# Antibody variants against a cyanobacterial ArsC family transcriptional regulator

The target, an ArsC family transcriptional regulator from Cyanobacteriota: MSDRLRVWSYNRCSTCRRALAWLQDRGQDHDLFDITSAPPLAADLAHAMDQLGRKALFNTSGQSYRALGAAAVKAMSDAEALEALSSDGKLIKRPFVICPDGTVLVGFKPEVWSETLSG

The starting antibody Fv: VH: QVQLVQSGAEVKKPGSSVKVSCKASGGTSTYYIVHWVRQAPGQGLEWIGRILPELGIINYNQKFKGRATITADKSTSTAYMELSSLRSEDTAVYYCARRDYDGSIPSEYWGQGTLVTVSS VL: QIQLTQSPSSLSASVGDRVTITCSASSSVDRVYWYQQKPGKAPKAWIYYADSLYSGVPSRFSGSGSGTDYTLTISSLQPEDFATYYCQQNDRMRVTFGGGTKVEIK

This is the structural model for those sequences.
């Protein structure tokens, strides 16, 4: 996998803009992807699912999630969840980040990011 | 249906290394994670680490970092765990466990276990 | 590291009894797995995502819980249910197991 921090972001997301500004302020090198046009691959999402659980990966405040409903998402198999998340980047909680060591960050929490990226 | 077959039991001297294999047969899943877990006699389960072979991502329990090496060979569907600088407290049954994320039914498979005995 | 404390460590019950095993986490976790292990055998995956049964697991088993507190319940204990049950969490690339609960038939 990449030796660089990989960040999936959405340009209309204020949380994503704060996270990117935070990365810039500390000079953190990274690759940036548009989560809607170039979502994480199914393998990346399976990795994140194993690390954080699939509930943490879903953007529960978004329109795509509301259209599905919480009961439908809970009833999905892991394969169905992988297909849904990889096919509709708006379903993925953002920013979605994979560190070079494989650590996954989802959503922006400066204290968590600081501890994770201090190395 | 996936079956995990582990390498046979081993008797080792303190200070040596052991490498346990875990071969999968039957399934064709691409997005799976292999965990390594051990169980000392009469004790509970202890996690050693895991590997995602598709991406080559490996994570270790901090307790074993520096002594455990987890690898995988995708072409043979085989995962490996090597433990170095063996001590008597490393005597345990070592298990591989595989969770598939791209199957239509939730599935998790365990190998039969490999007894590693460390004695002088 | 998240510690999982299982209660009780062992129990004896009669066929037909309702049995409840608890798993308590030192901090909130998103999901818990349960495993059944019989003597001399590898663990078997039993419950995933706190409350969902793997294929082939009898419907007398159920799981529940969220946050720090999780339970496994056997509604009517059968002779084949004697085993040790382990809970497990898998948060932030760190897997931990509970200490196990041994269920014995009176």
């Amino acid at each position: 996998m990449s030796d660089r921090l990989r960040v999936w972001s959405y340009n209309r997301c204020s949380t994503c803009r704060r996270a990117l500004a935070w990365l810039q302020d500390r000079g953190q090198d990274h690759d940036l992807f548009d989560i809607t046009s170039a979502p994480p691959l199914a393998a990346d999402l399976a990795h994140a699912m194993d690390q954080l659980g699939r509930k943490a990966l879903f953007n529960t405040s978004g329109q795509s999630y509301r259209a599905l409903g919480a009961a439908a998402v809970k009833a999905m198999s892991d394969a169905e969840a992988l297909e849904a998340l990889s096919s509709d980047g708006k379903l993925i909680k953002r920013p979605f980040v994979i560190c070079p060591d494989g650590t996954v960050l989802v959503g922006f929490k400066p204290e968590v990011w600081s501890e994770t990226l201090s190395g | 249906q996936v079956q995990l077959v582990q390498s046979g039991a081993e008797v080792k001297k303190p200070g040596s290394s052991v490498k346990v294999s875990c071969k999968a047969s039957g399934g064709t899943s691409t997005y799976y994670i292999v965990h390594w877990v051990r169980q000392a006699p009469g004790q509970g389960l202890e996690w050693i680490g895991r590997i995602l072979p598709e991406l080559g991502i490996i994570n270790y329990n901090q307790k074993f970092k520096g002594r455990a090496t987890i690898t995988a060979d995708k072409s043979t569907s085989t995962a490996y765990m090597e433990l170095s600088s063996l001590r008597s407290e490393d005597t345990a049954v070592y298990y591989c466990a595989r969770r598939d994320y791209d199957g239509s039914i939730p599935s998790e498979y365990w190998g039969q276990g490999t007894l590693v005995t460390v004695s002088s | 590291q998240i510690q999982l404390t299982q209660s009780p460590s062992s129990l004896s019950a009669s066929v037909g009894d309702r049995v409840t095993i608890t798993c308590s986490a030192s901090s909130s976790v998103d999901r818990v797995y349960w495993y059944q292990q019989k003597p001399g055998k590898a663990p078997k995956a039993w419950i995933y995502y706190a409350d969902s049964l793997y294929s082939g697991v009898p419907s007398r088993f159920s799981g529940s819980g969220s946050g720090t507190d999780y339970t496994l319940t056997i509604s009517s204990l059968q002779p084949e249910d004697f085993a040790t049950y382990y809970c497990q969490q898998n948060d932030r690339m760190r897997v931990t197991f509970g200490g196990g609960t041994k269920v014995e038939i009176k």

The site is mostly helical, spanning target Ala42 to Ala56, with further patches around Asp78 and Thr103. At the start, heavy-chain Arg50 and Arg99 form salt bridges with target Asp50, while heavy-chain Tyr101 and light-chain Asn90 hydrogen-bond to it. Residues are numbered sequentially along each chain, not by an antibody scheme.

Every structure and outcome here is computed, not measured. Each step mutates the parent, the best design so far, and only a higher-ranking variant replaces it.

1. What does heavy-chain I33L/L55Q do? It ranks lower. In the parent, Ile33 rests against target Asp50 and Leu55 against target Ala43. The variant cannot be placed reliably, so either the reshaped side chain or the more polar one could be responsible.

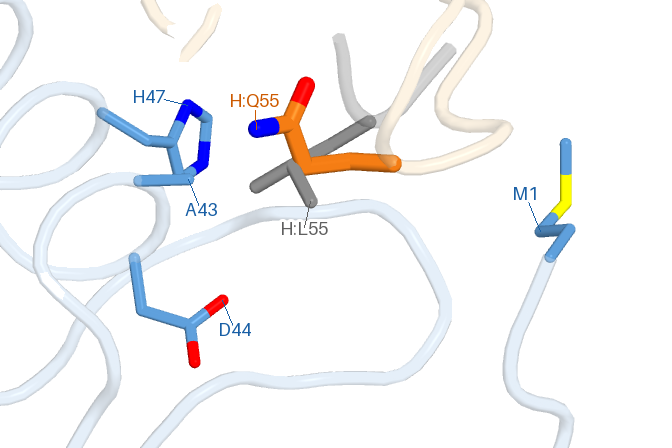
Heavy-chain L55Q near target Ala43, Asp44 and His47, with the old side chain gray, the new one orange and target residues blue. Here and below, any dashes link polar atoms that lie close in one sampled model; the text counts only contacts that most of the models share.

2. How does heavy-chain H35F with light-chain D91L fare? The predicted effect is negative. The original residues only graze target Asp50 and Gln51, respectively. Both mutations replace polar groups with hydrocarbon, but the variant's placement is too uncertain to show why it suffers.

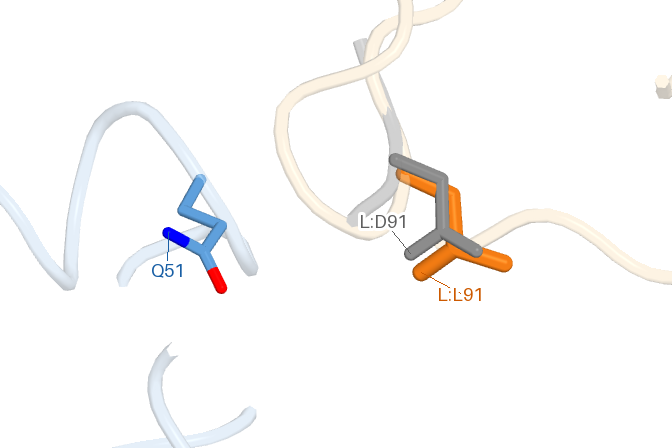
Light-chain D91L beside target Gln51, overlaid on the parent's pose.

3. What about heavy-chain I33Y with light-chain R31F? By the model, this variant is less likely to bind. Ile33 meets target Asp50 in the parent, and Arg31 hydrogen-bonds to the backbone of target Asp50 and Gln51. Phenylalanine cannot make those bonds and tyrosine may crowd its neighbours, though no dependable structure supports either explanation.

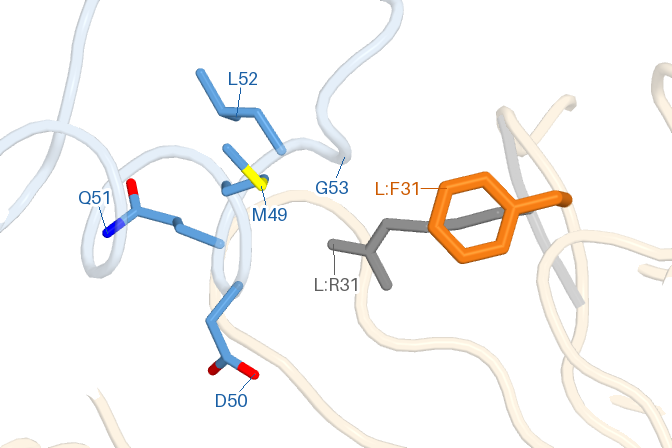
Light-chain R31F on the parent's pose, near target Asp50, Gln51 and Gly53.

4. What follows from heavy-chain S104F with light-chain R31H? Predicted affinity falls. Ser104 only brushes target Ser77, while Arg31 reaches the target backbone and lies against Gly53. Where the new rings sit is unresolved, and their effects cannot be separated.

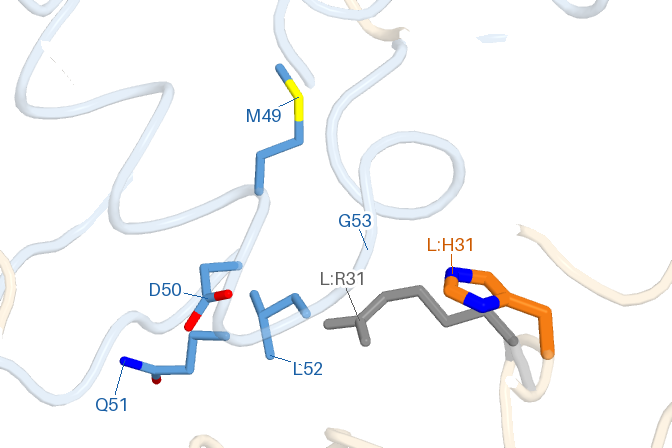
Light-chain R31H superimposed on the parent's pose, with target Met49 through Gly53.

5. How does heavy-chain Y31G compare? It ranks below the parent, whose Tyr31 covers target Ala42 and Ala43. The model finds no convincing arrangement for the variant, but removing the side chain plausibly leaves that nonpolar patch bare.

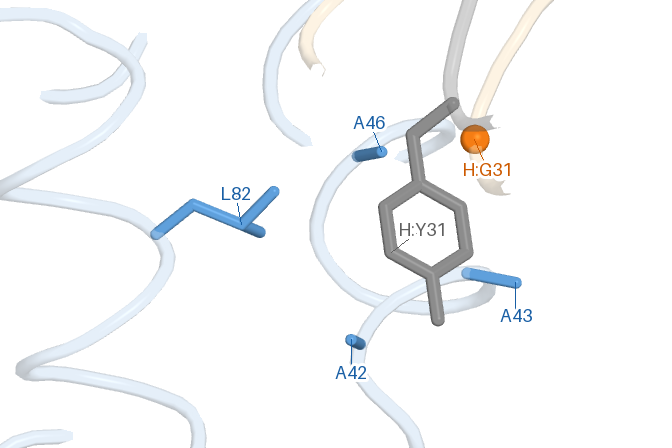
Heavy-chain Y31G with target Ala42, Ala43, Ala46 and Leu82.

6. What does heavy-chain I33T change? It is predicted to diminish binding. Threonine keeps the branching of isoleucine but is smaller and more polar, so it may fill the space beside target Asp50 less well. Its own contacts are uncertain.

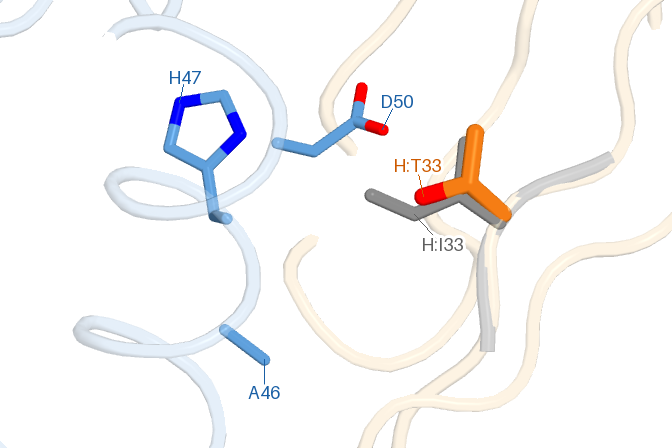
Heavy-chain I33T laid over the parent's pose, near target Ala46, His47 and Asp50.

7. What happens with heavy-chain Y31W? Predicted affinity drops. Tryptophan may be too bulky for the place tyrosine occupies over target Ala42 and Ala43, although the modelled complex is too doubtful to show a clash.

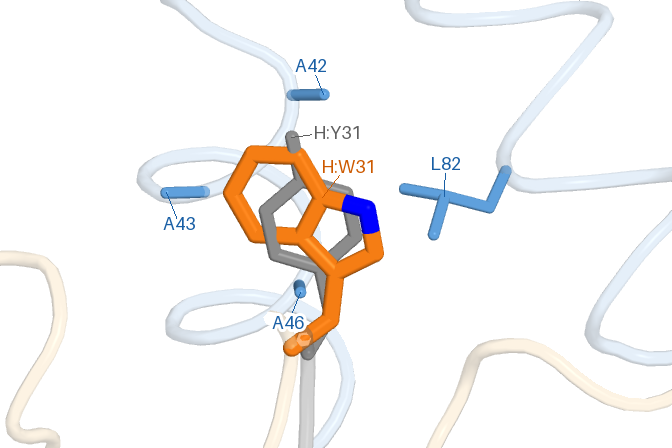
Heavy-chain Y31W beside target Ala42, Ala43, Ala46 and Leu82.

8. Where does heavy-chain L52Y/D102E rank? It comes out lower. The parent's Leu52 leans on target His47, and its Asp102 skims target Ala79 and Leu82. Both side chains grow, but with no trustworthy placement the cause remains open.

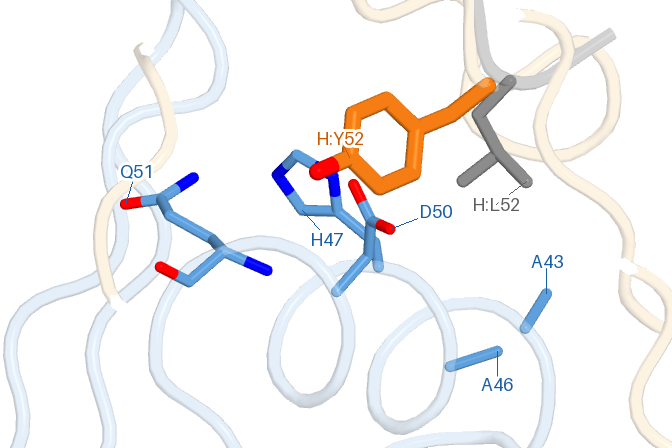
Heavy-chain L52Y on the parent's pose, with target Ala43, His47 and Asp50.

9. What does heavy-chain L52F do? Predicted affinity rises sharply, and this variant becomes the parent. Leucine touches target His47, whereas phenylalanine spans both His47 and Ala43. The broad nonpolar ring probably covers this helix face better, even though light-chain Tyr49 loses its packing against target Asp78.

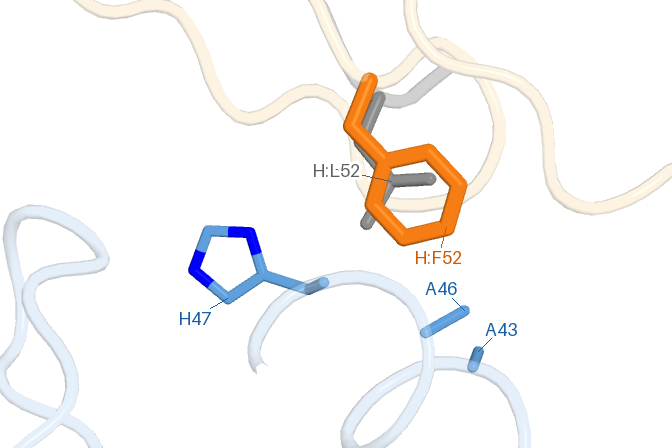
Heavy-chain L52F with target Ala43, Ala46 and His47.

10. How does light-chain R31N fare? It ranks higher and is carried forward. Arginine hydrogen-bonds to the backbone of target Asp50, Gln51 and Leu52, while asparagine keeps only a contact with Gly53. Elsewhere, light-chain Asp30 gains contact with target Ala56, light-chain Tyr49 meets Gly53, and light-chain Arg94 forms a salt bridge with target Glu115. A compact polar residue may let the surrounding loops settle closer.

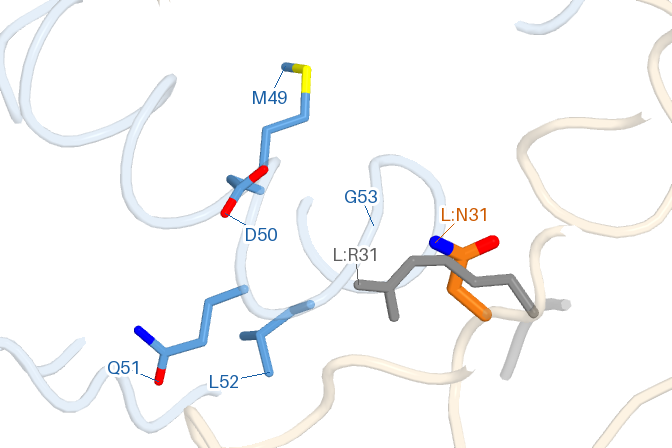
Light-chain R31N alongside target Met49 through Gly53.

11. What about heavy-chain I33L with light-chain N31L? The pair makes binding less likely, by the model. Leu33 still meets target Asp50, and Leu31 touches target Leu52 as well as Gly53. However, the parent's hydrogen bonds from heavy-chain His35 to Asp50 and from the heavy-chain Tyr101 backbone to target Ala79 disappear, and light-chain Asp30 leaves target Ala56. Neither mutation can be blamed alone.

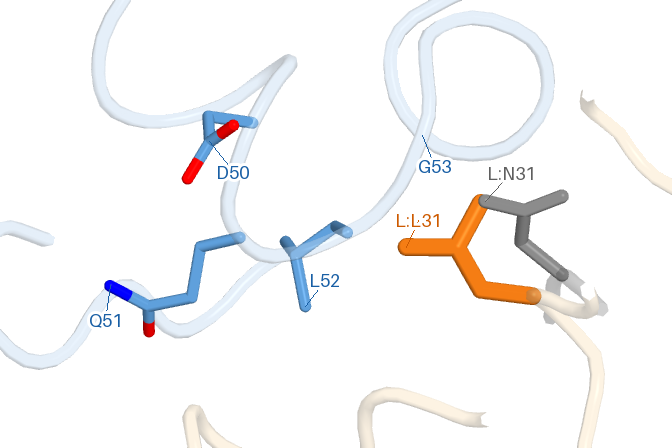
Light-chain N31L near target Asp50, Gln51, Leu52 and Gly53.

12. What is the effect of heavy-chain F52Y? The predicted effect is strongly negative. Tyrosine keeps the contacts with target Ala43 and His47 and adds a hydrogen bond to the Ala43 backbone. Meanwhile, heavy-chain His35 loses its bond to target Asp50, and light-chain Arg94 its salt bridge. Burying the hydroxyl may be costly, but the contacts do not explain so large a drop.

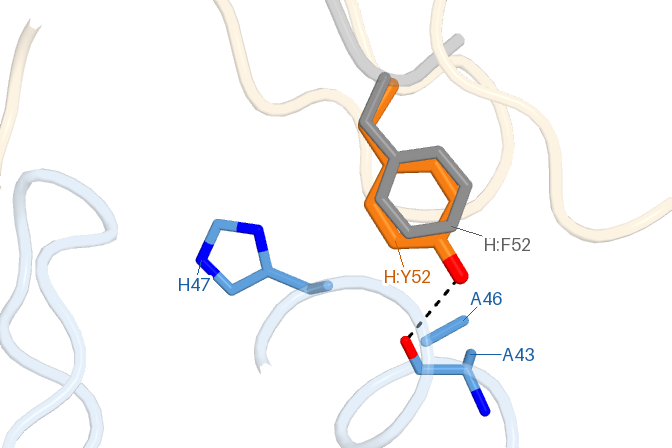
Heavy-chain F52Y beside target Ala43, Ala46 and His47.

13. How does heavy-chain Y101T with light-chain R94H compare? It ranks far lower. Tyr101 lies across target Ala46, Met49, Asp50 and Asp78 and hydrogen-bonds to Asp50, whereas threonine merely touches Asp50. His94 gives up the salt bridge to target Glu115. Losing the ring's wide footprint seems the likelier cause, though the pairing leaves that unproven.

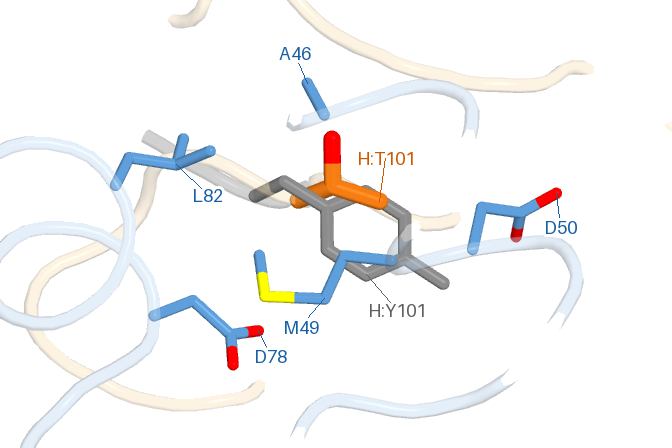
Heavy-chain Y101T among target Ala46, Met49, Asp50 and Asp78.

14. What happens with heavy-chain Y31L? Predicted affinity is about the same, and the parent keeps tyrosine. Both residues cover target Ala42, Ala43 and Ala46. Together with the earlier glycine and tryptophan results, this suggests that moderate nonpolar bulk matters more than aromaticity.

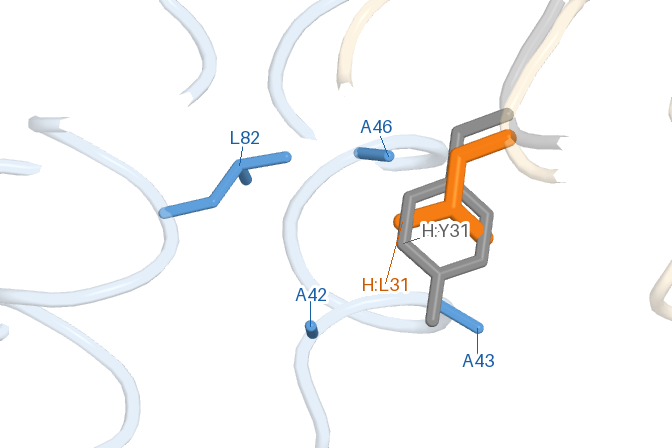
Heavy-chain Y31L with target Ala42, Ala43, Ala46 and Leu82.

15. What does heavy-chain I33K do? It is predicted to diminish binding greatly. Where isoleucine simply rests against target Asp50, lysine forms a salt bridge with it and a hydrogen bond to target His47. Heavy-chain Arg50 loses those same interactions, and heavy-chain His35 loses its bond to Asp50. The added charge appears to compete with existing partners.

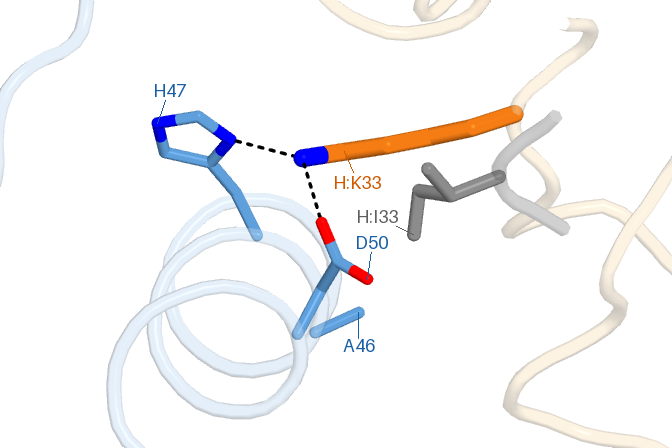
Heavy-chain I33K near target Ala46, His47 and Asp50.

16. How does light-chain M93L/R94K fare? It is predicted to boost binding, and both mutations join the parent. Leu93 keeps methionine's contacts with target Gln51 and Thr103 and adds His47 and Gly102. Lys94 drops the salt bridge to target Glu115 and finds no lasting partner. A snugger fit of the branched leucine could explain the gain, but neither mutation is tested alone.

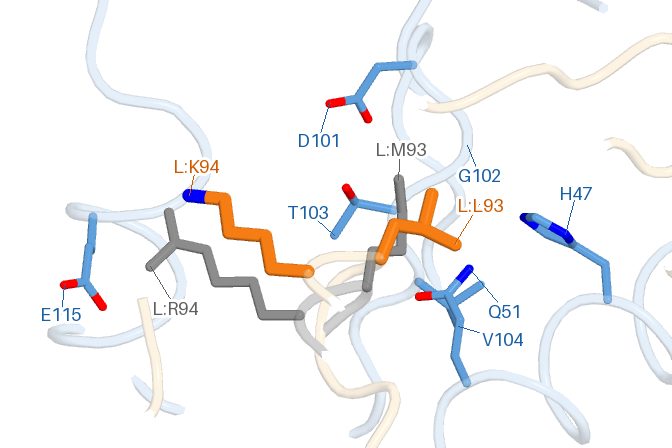
Light-chain M93L/R94K with target His47, Gln51, Gly102, Thr103 and Glu115.

17. What follows from heavy-chain N59S? The ranking is essentially unchanged, so asparagine stays. Serine loses the hydrogen bond to the backbone of target Asp101. The bonds from heavy-chain His35 to target Asp50 and heavy-chain Arg50 to target His47 also go. A new salt bridge between heavy-chain Arg99 and target Asp78 may compensate.

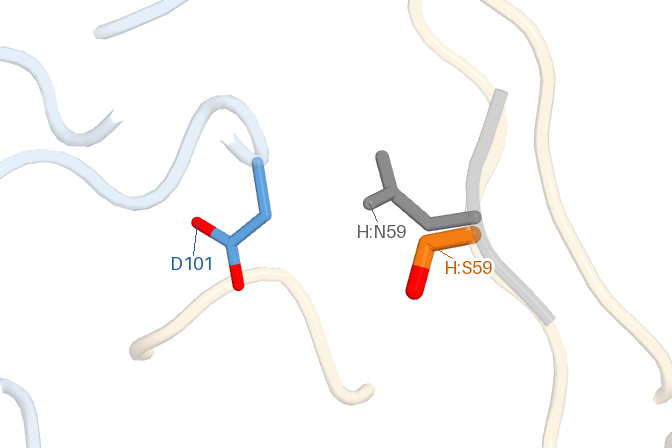
Heavy-chain N59S beside target Asp101.

The best design overall comes from step 16. It carries heavy-chain L52F and light-chain R31N/M93L/R94K, ranks far above the start, and has a confidently predicted interface.

Its sequence: VH: QVQLVQSGAEVKKPGSSVKVSCKASGGTSTYYIVHWVRQAPGQGLEWIGRIFPELGIINYNQKFKGRATITADKSTSTAYMELSSLRSEDTAVYYCARRDYDGSIPSEYWGQGTLVTVSS VL: QIQLTQSPSSLSASVGDRVTITCSASSSVDNVYWYQQKPGKAPKAWIYYADSLYSGVPSRFSGSGSGTDYTLTISSLQPEDFATYYCQQNDRLKVTFGGGTKVEIK

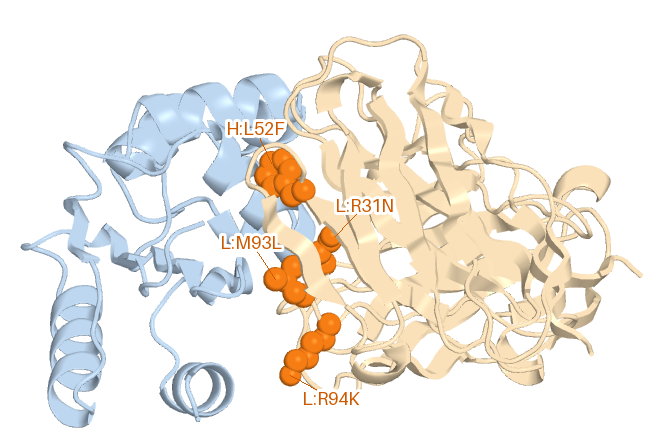
The whole final complex, with the target pale blue, the binder pale orange and side chains that differ from the start as orange spheres.

The predictions favor a binder that surrounds target Asp50 with charged and polar partners. Heavy-chain Arg50 and Arg99 supply salt bridges, and heavy-chain His35 and Tyr101 supply hydrogen bonds, with the tyrosine ring also covering target Ala46 and Met49. Beside them, heavy-chain position 33 does best with nonpolar isoleucine.

Along the target helix from Ala42 to His47, the model prefers nonpolar cover of the appropriate size: phenylalanine at heavy-chain 52, and tyrosine or leucine at heavy-chain 31. It also favors compact, polar asparagine at light-chain 31, near target Gly53, and the light-chain Leu93 and Lys94 pair, whose leucine spans target His47, Gln51, Gly102 and Thr103.

The predictions argue against threonine or lysine at heavy-chain 33, tyrosine at heavy-chain 52, and glycine or tryptophan at heavy-chain 31. Shrinking heavy-chain Tyr101 is probably unfavorable too. At this site, an added hydrogen bond or salt bridge is a poor guide to predicted affinity unless the interactions lost around it are also weighed.